Mutational analysis of an antibody Fv against a DUF4325 domain-containing protein

The target is a DUF4325 domain-containing protein from Xanthomonadales.

Target sequence: MVIDFENLGMPVFTGRDRGQKARHDLKLDSLAAGEVVQVRIPEETYAVTSSYFLGLFGPSVRELGGEGFEKQFQFSGPDFILSKIPDWIQRALRDKRDIFGRAP

Starting Fv, with its heavy chain (HC) and light chain (LC) each numbered sequentially: VH: EVKLLESGGGLVQPGGSQKLSCAASGFKVSLQYMSWVRQAPGKGLEWIGEIASFSGSTNYTPSLKDKFIISRDNAKNTLYLQMSKVRSEDTALYYCARLRNLDKDYWGQGTTLTVSS VL: DIVMTQAAFSNPVTLGTSASISCRSSKSVVDSRGVSLLYWYLQKPGQSPQLLIYQGSKRASGVPDRFSSSGSGTDFTLRISRVEAEDVGVYYCAQGYTLLYTFGGGTKLEIK

Folding the sequences together gives this model.
Amino acid sequence: MVIDFENLGMPVFTGRDRGQKARHDLKLDSLAAGEVVQVRIPEETYAVTSSYFLGLFGPSVRELGGEGFEKQFQFSGPDFILSKIPDWIQRALRDKRDIFGRAP
Amino acid sequence: EVKLLESGGGLVQPGGSQKLSCAASGFKVSLQYMSWVRQAPGKGLEWIGEIASFSGSTNYTPSLKDKFIISRDNAKNTLYLQMSKVRSEDTALYYCARLRNLDKDYWGQGTTLTVSS
Amino acid sequence: DIVMTQAAFSNPVTLGTSASISCRSSKSVVDSRGVSLLYWYLQKPGQSPQLLIYQGSKRASGVPDRFSSSGSGTDFTLRISRVEAEDVGVYYCAQGYTLLYTFGGGTKLEIK
Repeated sequence: MVIDFENLGMPVFTGRDRGQKARHDLKLDSLAAGEVVQVRIPEETYAVTSSYFLGLFGPSVRELGGEGFEKQFQFSGPDFILSKIPDWIQRALRDKRDIFGRAP
Repeated sequence: EVKLLESGGGLVQPGGSQKLSCAASGFKVSLQYMSWVRQAPGKGLEWIGEIASFSGSTNYTPSLKDKFIISRDNAKNTLYLQMSKVRSEDTALYYCARLRNLDKDYWGQGTTLTVSS
Repeated sequence: DIVMTQAAFSNPVTLGTSASISCRSSKSVVDSRGVSLLYWYLQKPGQSPQLLIYQGSKRASGVPDRFSSSGSGTDFTLRISRVEAEDVGVYYCAQGYTLLYTFGGGTKLEIK
């Protein structure tokens, strides 16, 4: 699958609800096992927020785990956005632990 | 400008080990998917495997997974291919590449490994 | 696992005419939105592979419009209109649909 952020609208990507809507429209919950997802973030992108990332990709991070997500979802784009993704992955995984208990 | 430069090829004896290097410039190897691809003399391209962005998880062509180890040094911005127990069939030109990058991919010039008979 | 199959040689062509190169995958390489994770490469003699086509039909940066690709599911064709002497080399298809990036065996373009 190819997710090109150029096709998702404006050069600013914010809001969990907007990320969740993008996830629904892309049908990521129906993604085949072992299907690679190429994610392009255009060099002209001004911002991607953690809330948008978590709305769009959070469920996939929780399902696949950190390393599984990184293998299957292959990001390209500006370094200042890509460098934030590891922290957003860890944040998604903390949400998983909160669902099942009070572990940190 | 993105550049990839392989090195560390040369002549090795059967059963030996070798480590190839790929020096990258113009981007951070820690933020990109990086692949190794080989081409035996007169043969086609064979994808060996890849190292993922961020944590650096690896994936290999199943028949090759016990022969090769892909790694990187983020401080040196360098990708590696470690080979063990080389055989004459491992004689090839070895490329590092940045594949799955939509309208562009990037290839080095390759480095030749020759396994003596 | 997906096997990519190509004939080793194309039918020979005269300079200035069209050539076609076929590629078949053992399984579909089309995602749920209809995008083919299929690539075409040219390797000229003594050179590294060069990306020609990505996403099944899109030309890579700097590739002339005389290169085009069409196909569906498992059958793909690269067409080269007005073949030039510099087009000589080996053409590879590849799939990136799965975690295993898989190349075809390559097709050598022959000039009459």

Nothing here is measured in a laboratory; every structure and every outcome is a computer prediction.

1. The first candidate carries HC S55P, in CDR-H2, and its predicted affinity is far lower than that of the starting design. HC Ser55 hydrogen bonds to target Glu70 through both its backbone and its side chain. Proline has neither an amide hydrogen nor a hydroxyl to offer, and merely rests against the glutamate. HC Phe54 also loses its contact with Glu70, while HC Ser57 gains one with target Glu67. The missing hydrogen bonds are the likeliest cause. The starting design remains the template, the best design so far and the basis of the next candidate.

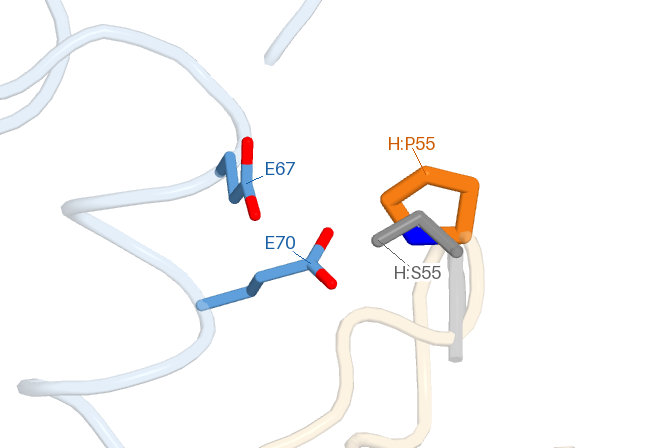
HC S55P beside target Glu67 and Glu70, with the old side chain in gray, the new one in orange and the target residues in blue. Each close-up shows one of several predicted models, with close polar atoms joined by dashes; some don't hold up in repeat predictions, and the text doesn't count them.

2. HC N101I, in CDR-H3, gives a predicted gain in affinity. The asparagine only grazes target Ser76, and the isoleucine has no consistent contact with the target, so the contacts do not explain the result. One possibility is that a β-branched side chain steadies the loop between HC Arg100 and Leu102, which both touch the target. This candidate becomes the template.

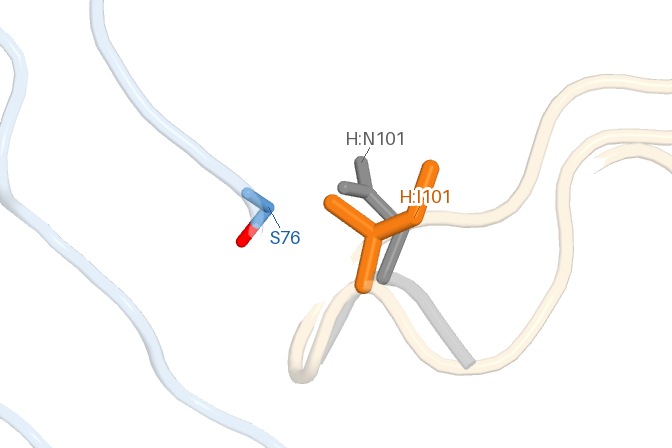
The HC N101I site, shown with target Ser76.

3. With HC S53Q, in CDR-H2, predicted affinity is essentially unchanged. Serine hardly reaches target Glu70, whereas the longer glutamine lies against target Phe75 and hydrogen bonds to its backbone. Other contacts shift as well: HC Tyr33 trades a hydrogen bond to the backbone of target Phe73 for one to that of Lys71 and stops packing against Glu70, and HC Glu50 loses its bond to target Gln74. The gains and losses may cancel, and the mutation is not kept.

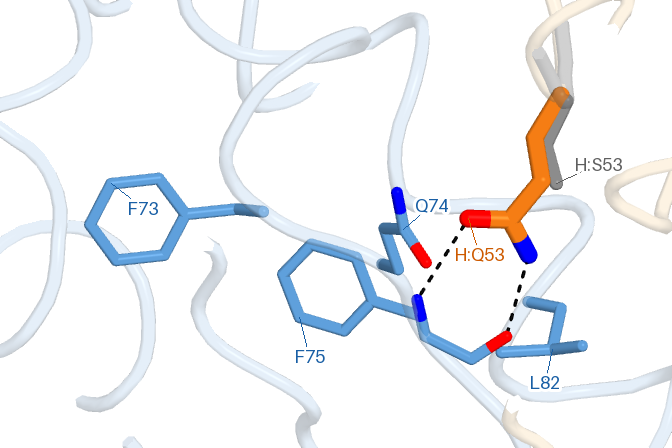
HC S53Q with target Phe73, Gln74, Phe75 and Leu82.

4. HC F54D, in CDR-H2, brings a large predicted loss. In the template, the phenyl ring sits against Glu70, Ile85 and Pro86, all in helices of the target. The aspartate candidate cannot be placed reliably on the target, so its contacts are unknown. Plausibly, it both gives up hydrophobic packing and puts a negative charge near Glu70. The template keeps its phenylalanine.

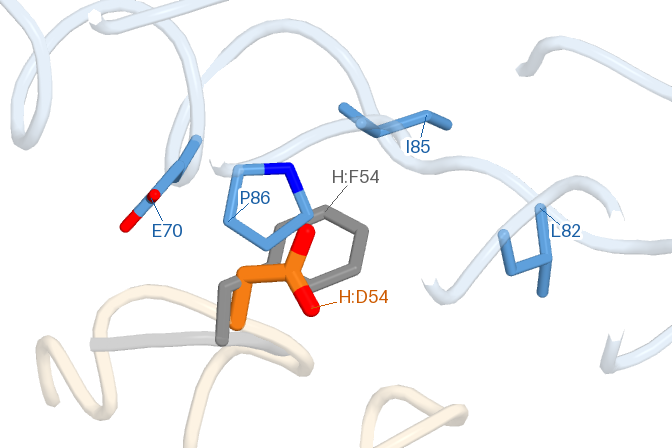
HC F54D laid onto the template's pose, with target Glu70, Leu82, Ile85 and Pro86.

5. The CDR-H2 mutation HC A52T leaves predicted affinity about where it was. Alanine only brushes target Glu70, while the larger threonine packs against both Glu70 and Lys71. HC Asn59 also comes to touch Lys71, but the backbone of HC Thr58 loses its hydrogen bond to that lysine. The site appears to have room for a little more bulk without rewarding it, and the template is unchanged.

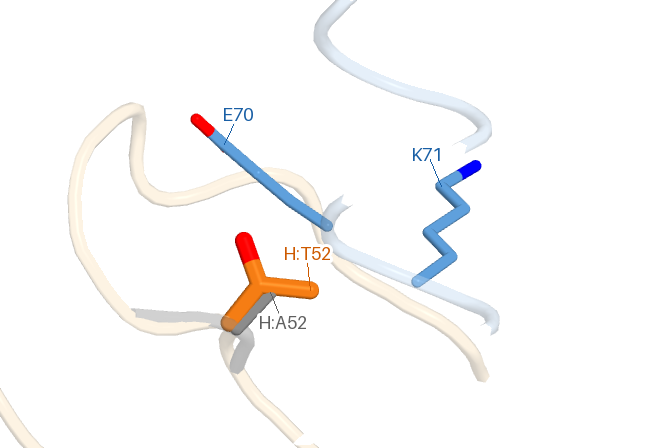
HC A52T next to target Glu70 and Lys71.

6. For LC R33Y, in CDR-L1, predicted affinity is much lower. The arginine lies against target Met1 and Leu26. Tyrosine keeps both contacts and adds hydrogen bonds to the backbone of target Leu26 and Lys27, so the local contacts do not account for the loss. Farther away, LC Tyr97 loses its hydrogen bond to target Glu35, and HC Tyr33 its packing against target Glu70. The arginine's positive charge or flexibility may be worth more than the added bonds. The candidate is set aside.

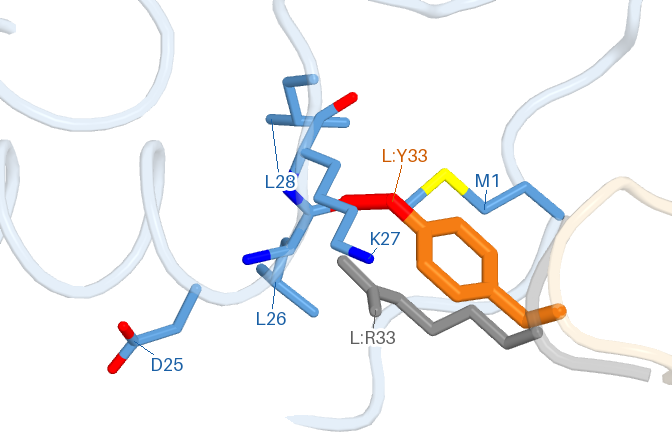
LC R33Y with target Met1 and the stretch from Asp25 to Leu28.

7. A large predicted loss follows from HC F54R. Arginine still reaches target Glu70 and Pro86, but lacks the phenylalanine's contact with Ile85. Nearby hydrogen bonds also go, from the HC Ser55 side chain to Glu70 and from the HC Thr58 backbone to target Lys71. Since both charges fare badly here, the site probably needs a nonpolar group against Ile85, which may also hold the rest of CDR-H2 in place. The mutation is dropped.

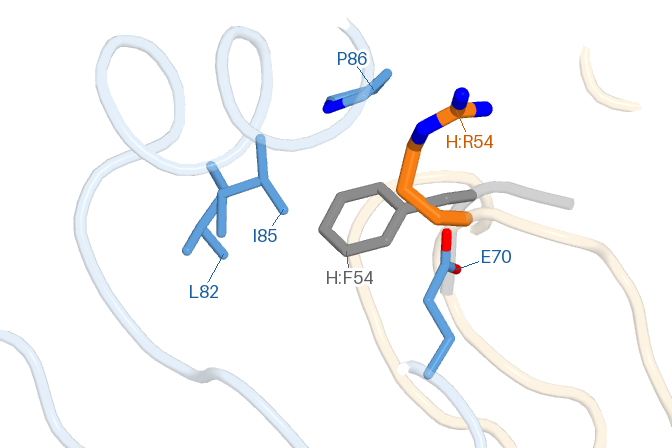
HC F54R among target Glu70, Leu82, Ile85 and Pro86.

8. LC L99F, in CDR-L3, lowers predicted affinity. Leucine touches target Val36 and Lys71; phenylalanine keeps Val36 but meets Gly34 and Gln72 in place of Lys71. Meanwhile HC Arg100 loses contact with Val36, and HC Tyr33 no longer packs against target Glu70. The broad, rigid ring seems to suit this space less well than the smaller aliphatic side chain, and leucine stays.

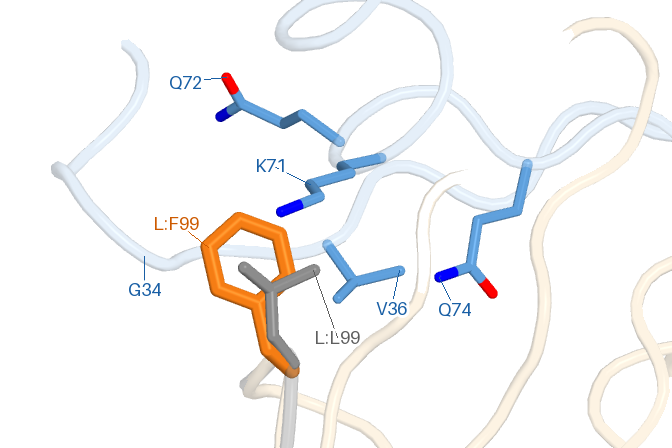
LC L99F with target Gly34, Val36, Lys71, Gln72 and Gln74.

9. The candidate with HC F54W has lower predicted affinity than the template. Tryptophan retains the contacts with target Glu70, Ile85 and Pro86, extends to Phe75 and Ile89, and hydrogen bonds to the backbone of Leu82, while its own backbone bonds to Glu70. However, HC Ser57 shifts from target Lys71 to Glu67, and HC Thr58 loses its backbone bond to Lys71. The loss is smaller than with either charged residue, which suggests that an aromatic ring suits the site but that the larger indole disturbs the loop. Phenylalanine is retained.

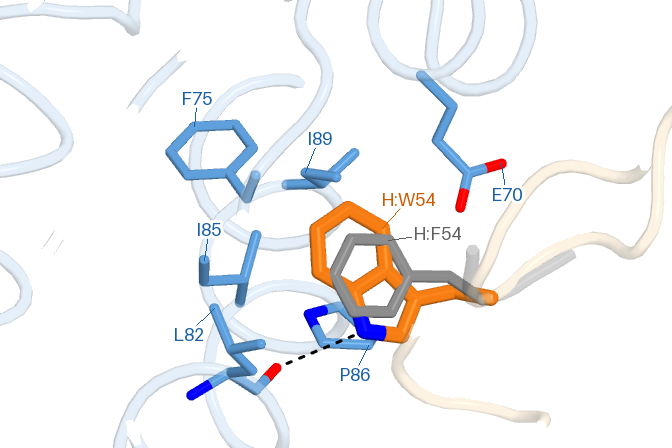
HC F54W with target Glu70, Phe75, Leu82, Ile85, Pro86 and Ile89.

10. HC R100I, in CDR-H3, makes predicted affinity far lower. The long arginine side chain spans target Val36 and the strand residues Gln38 and Gln74. Isoleucine reaches none of them and only skims Ser76. New contacts elsewhere, including one between HC Ile101 and Gln38, do not make up the difference. A short, branched hydrocarbon probably lacks the reach and polarity for this largely polar patch, and the candidate is discarded.

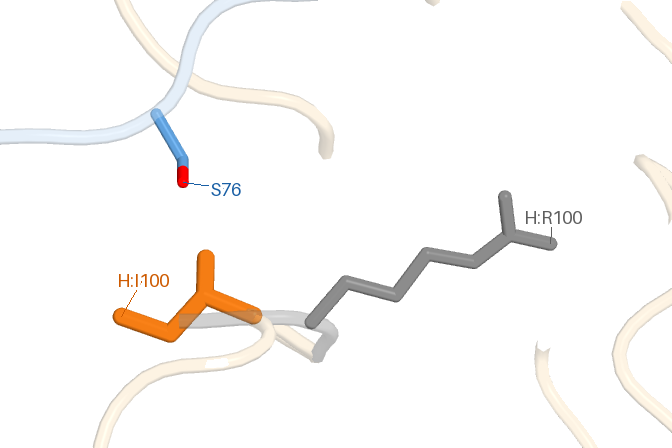
HC R100I near target Ser76, with the template laid onto the candidate's pose.

11. HC R100K also gives a predicted loss, though a smaller one. Lysine keeps the positive charge and hydrogen bonds to target Gln74 and, through its backbone, to Ser76. It does not reproduce the arginine's packing across Val36, Gln38 and Gln74. Length and charge thus appear to supply part of what the position needs, with the flat guanidinium group perhaps supplying the rest. Arginine remains in the template.

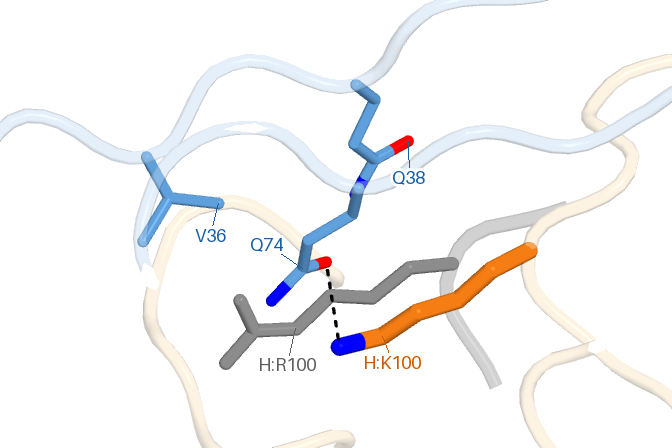
HC R100K alongside target Val36, Gln38 and Gln74.

12. HC L102V, in CDR-H3, makes no appreciable difference to predicted affinity. Valine lies against target Val2 and Arg40 just as leucine does, so either aliphatic side chain seems able to cover these strand residues. HC Leu31 gains a contact with target Ser83, while the HC Arg100 contact with target Val36 and the LC Tyr97 bond to target Glu35 disappear. Losing those two is therefore unlikely to be the whole reason for any earlier loss. The template keeps leucine.

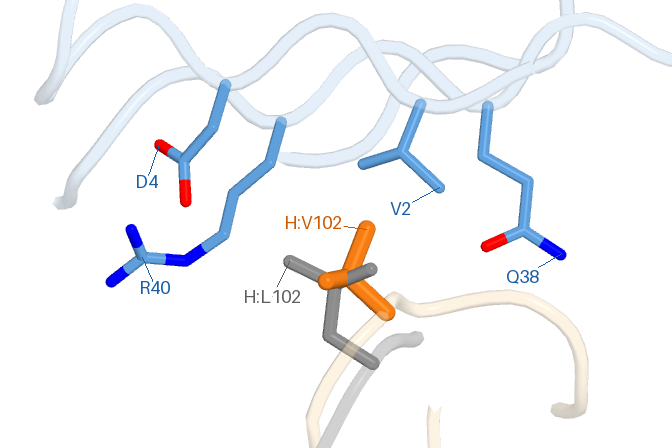
HC L102V with target Val2, Asp4, Gln38 and Arg40.

13. With LC R33F, predicted affinity falls steeply. Phenylalanine preserves the arginine's contacts with target Met1 and Leu26 and adds Lys27. HC Tyr33 and Glu50 lose interactions, but the same ones vanish without penalty in candidate 3, so the contacts again offer no clear explanation. Two neutral aromatic residues now give the same result, which points to the arginine's charge or flexibility, although no salt bridge is seen. The mutation is not carried forward.

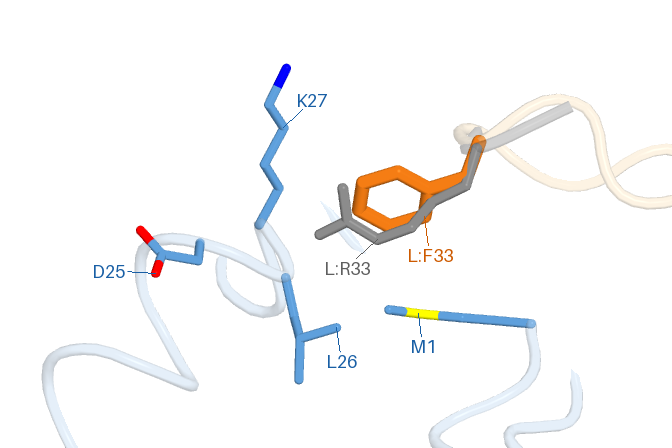
LC R33F beside target Met1, Asp25, Leu26 and Lys27.

14. HC Y33H, in CDR-H1, gives higher predicted affinity. Tyrosine hydrogen bonds to the backbone of target Glu70 and Phe73 and packs against Glu70 and Gln74. Histidine keeps only the bond to the Glu70 backbone and the contact with Gln74. No new contact explains the gain; the smaller polar ring may simply sit more comfortably here. This candidate, which also carries HC N101I, becomes the template.

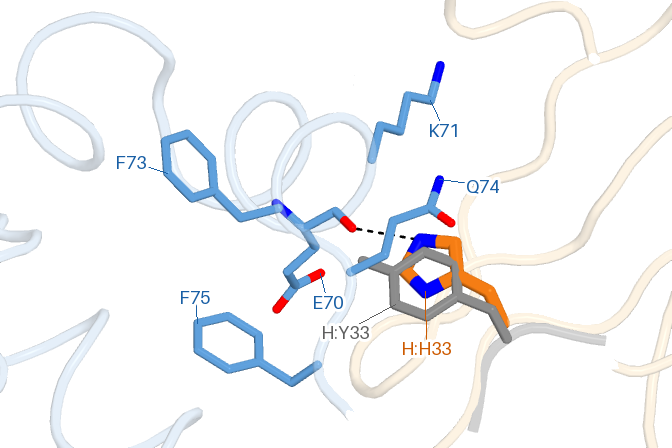
HC Y33H with target Glu70, Lys71, Phe73, Gln74 and Phe75.

15. HC S53Q, now made alongside HC His33, again leaves predicted affinity level with the template. As before, glutamine replaces a marginal contact with target Glu70 by packing against Phe75 and bonding to its backbone. HC Phe54 gains a contact with target Leu82, while LC Arg33 loses one with target Leu26. Reaching Phe75 brings no net predicted benefit in either background, and serine is kept.

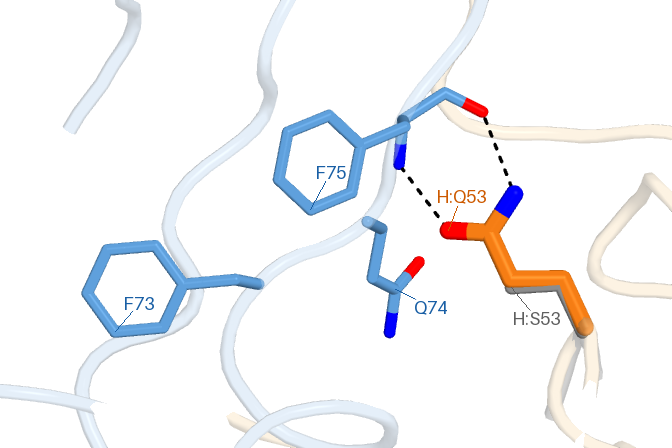
HC S53Q with target Phe73, Gln74 and Phe75.

The best design overall is candidate 14, which combines HC Y33H and HC N101I. Its predicted affinity is far higher than that of the starting Fv, and its interface is modelled with confidence.

Final sequence: VH: EVKLLESGGGLVQPGGSQKLSCAASGFKVSLQHMSWVRQAPGKGLEWIGEIASFSGSTNYTPSLKDKFIISRDNAKNTLYLQMSKVRSEDTALYYCARLRILDKDYWGQGTTLTVSS VL: DIVMTQAAFSNPVTLGTSASISCRSSKSVVDSRGVSLLYWYLQKPGQSPQLLIYQGSKRASGVPDRFSSSGSGTDFTLRISRVEAEDVGVYYCAQGYTLLYTFGGGTKLEIK

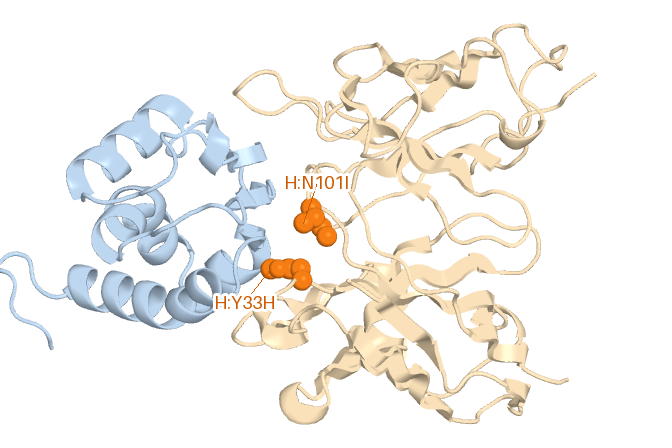
The whole final complex, with the target in pale blue, the binder in pale orange and the side chains introduced by HC Y33H and N101I as orange spheres.

Against this target, the predictions favor a binder that preserves four sensitive positions. HC Phe54 lays a medium-sized aromatic ring on target Ile85 and Pro86, and HC Ser55 offers backbone and hydroxyl hydrogen bonds to target Glu70. HC Arg100 stretches across target Val36, Gln38 and Gln74, where lysine is only a partial substitute, and LC Arg33 places a flexible, positive side chain by target Met1 and Leu26. Around these, the predictions prefer histidine to tyrosine at HC 33, isoleucine to asparagine at HC 101, and leucine to phenylalanine at LC 99. Threonine at HC 52, glutamine at HC 53 and valine at HC 102 are tolerated without benefit.

The predictions disfavor charge or extra bulk at HC 54, proline at HC 55, a short hydrophobic residue at HC 100 and aromatic rings at LC 33. They also give little reward for added contact alone: every mutation that introduces a bulkier aromatic residue reaches more of the target yet lowers predicted affinity, while both predicted gains come without any new contact.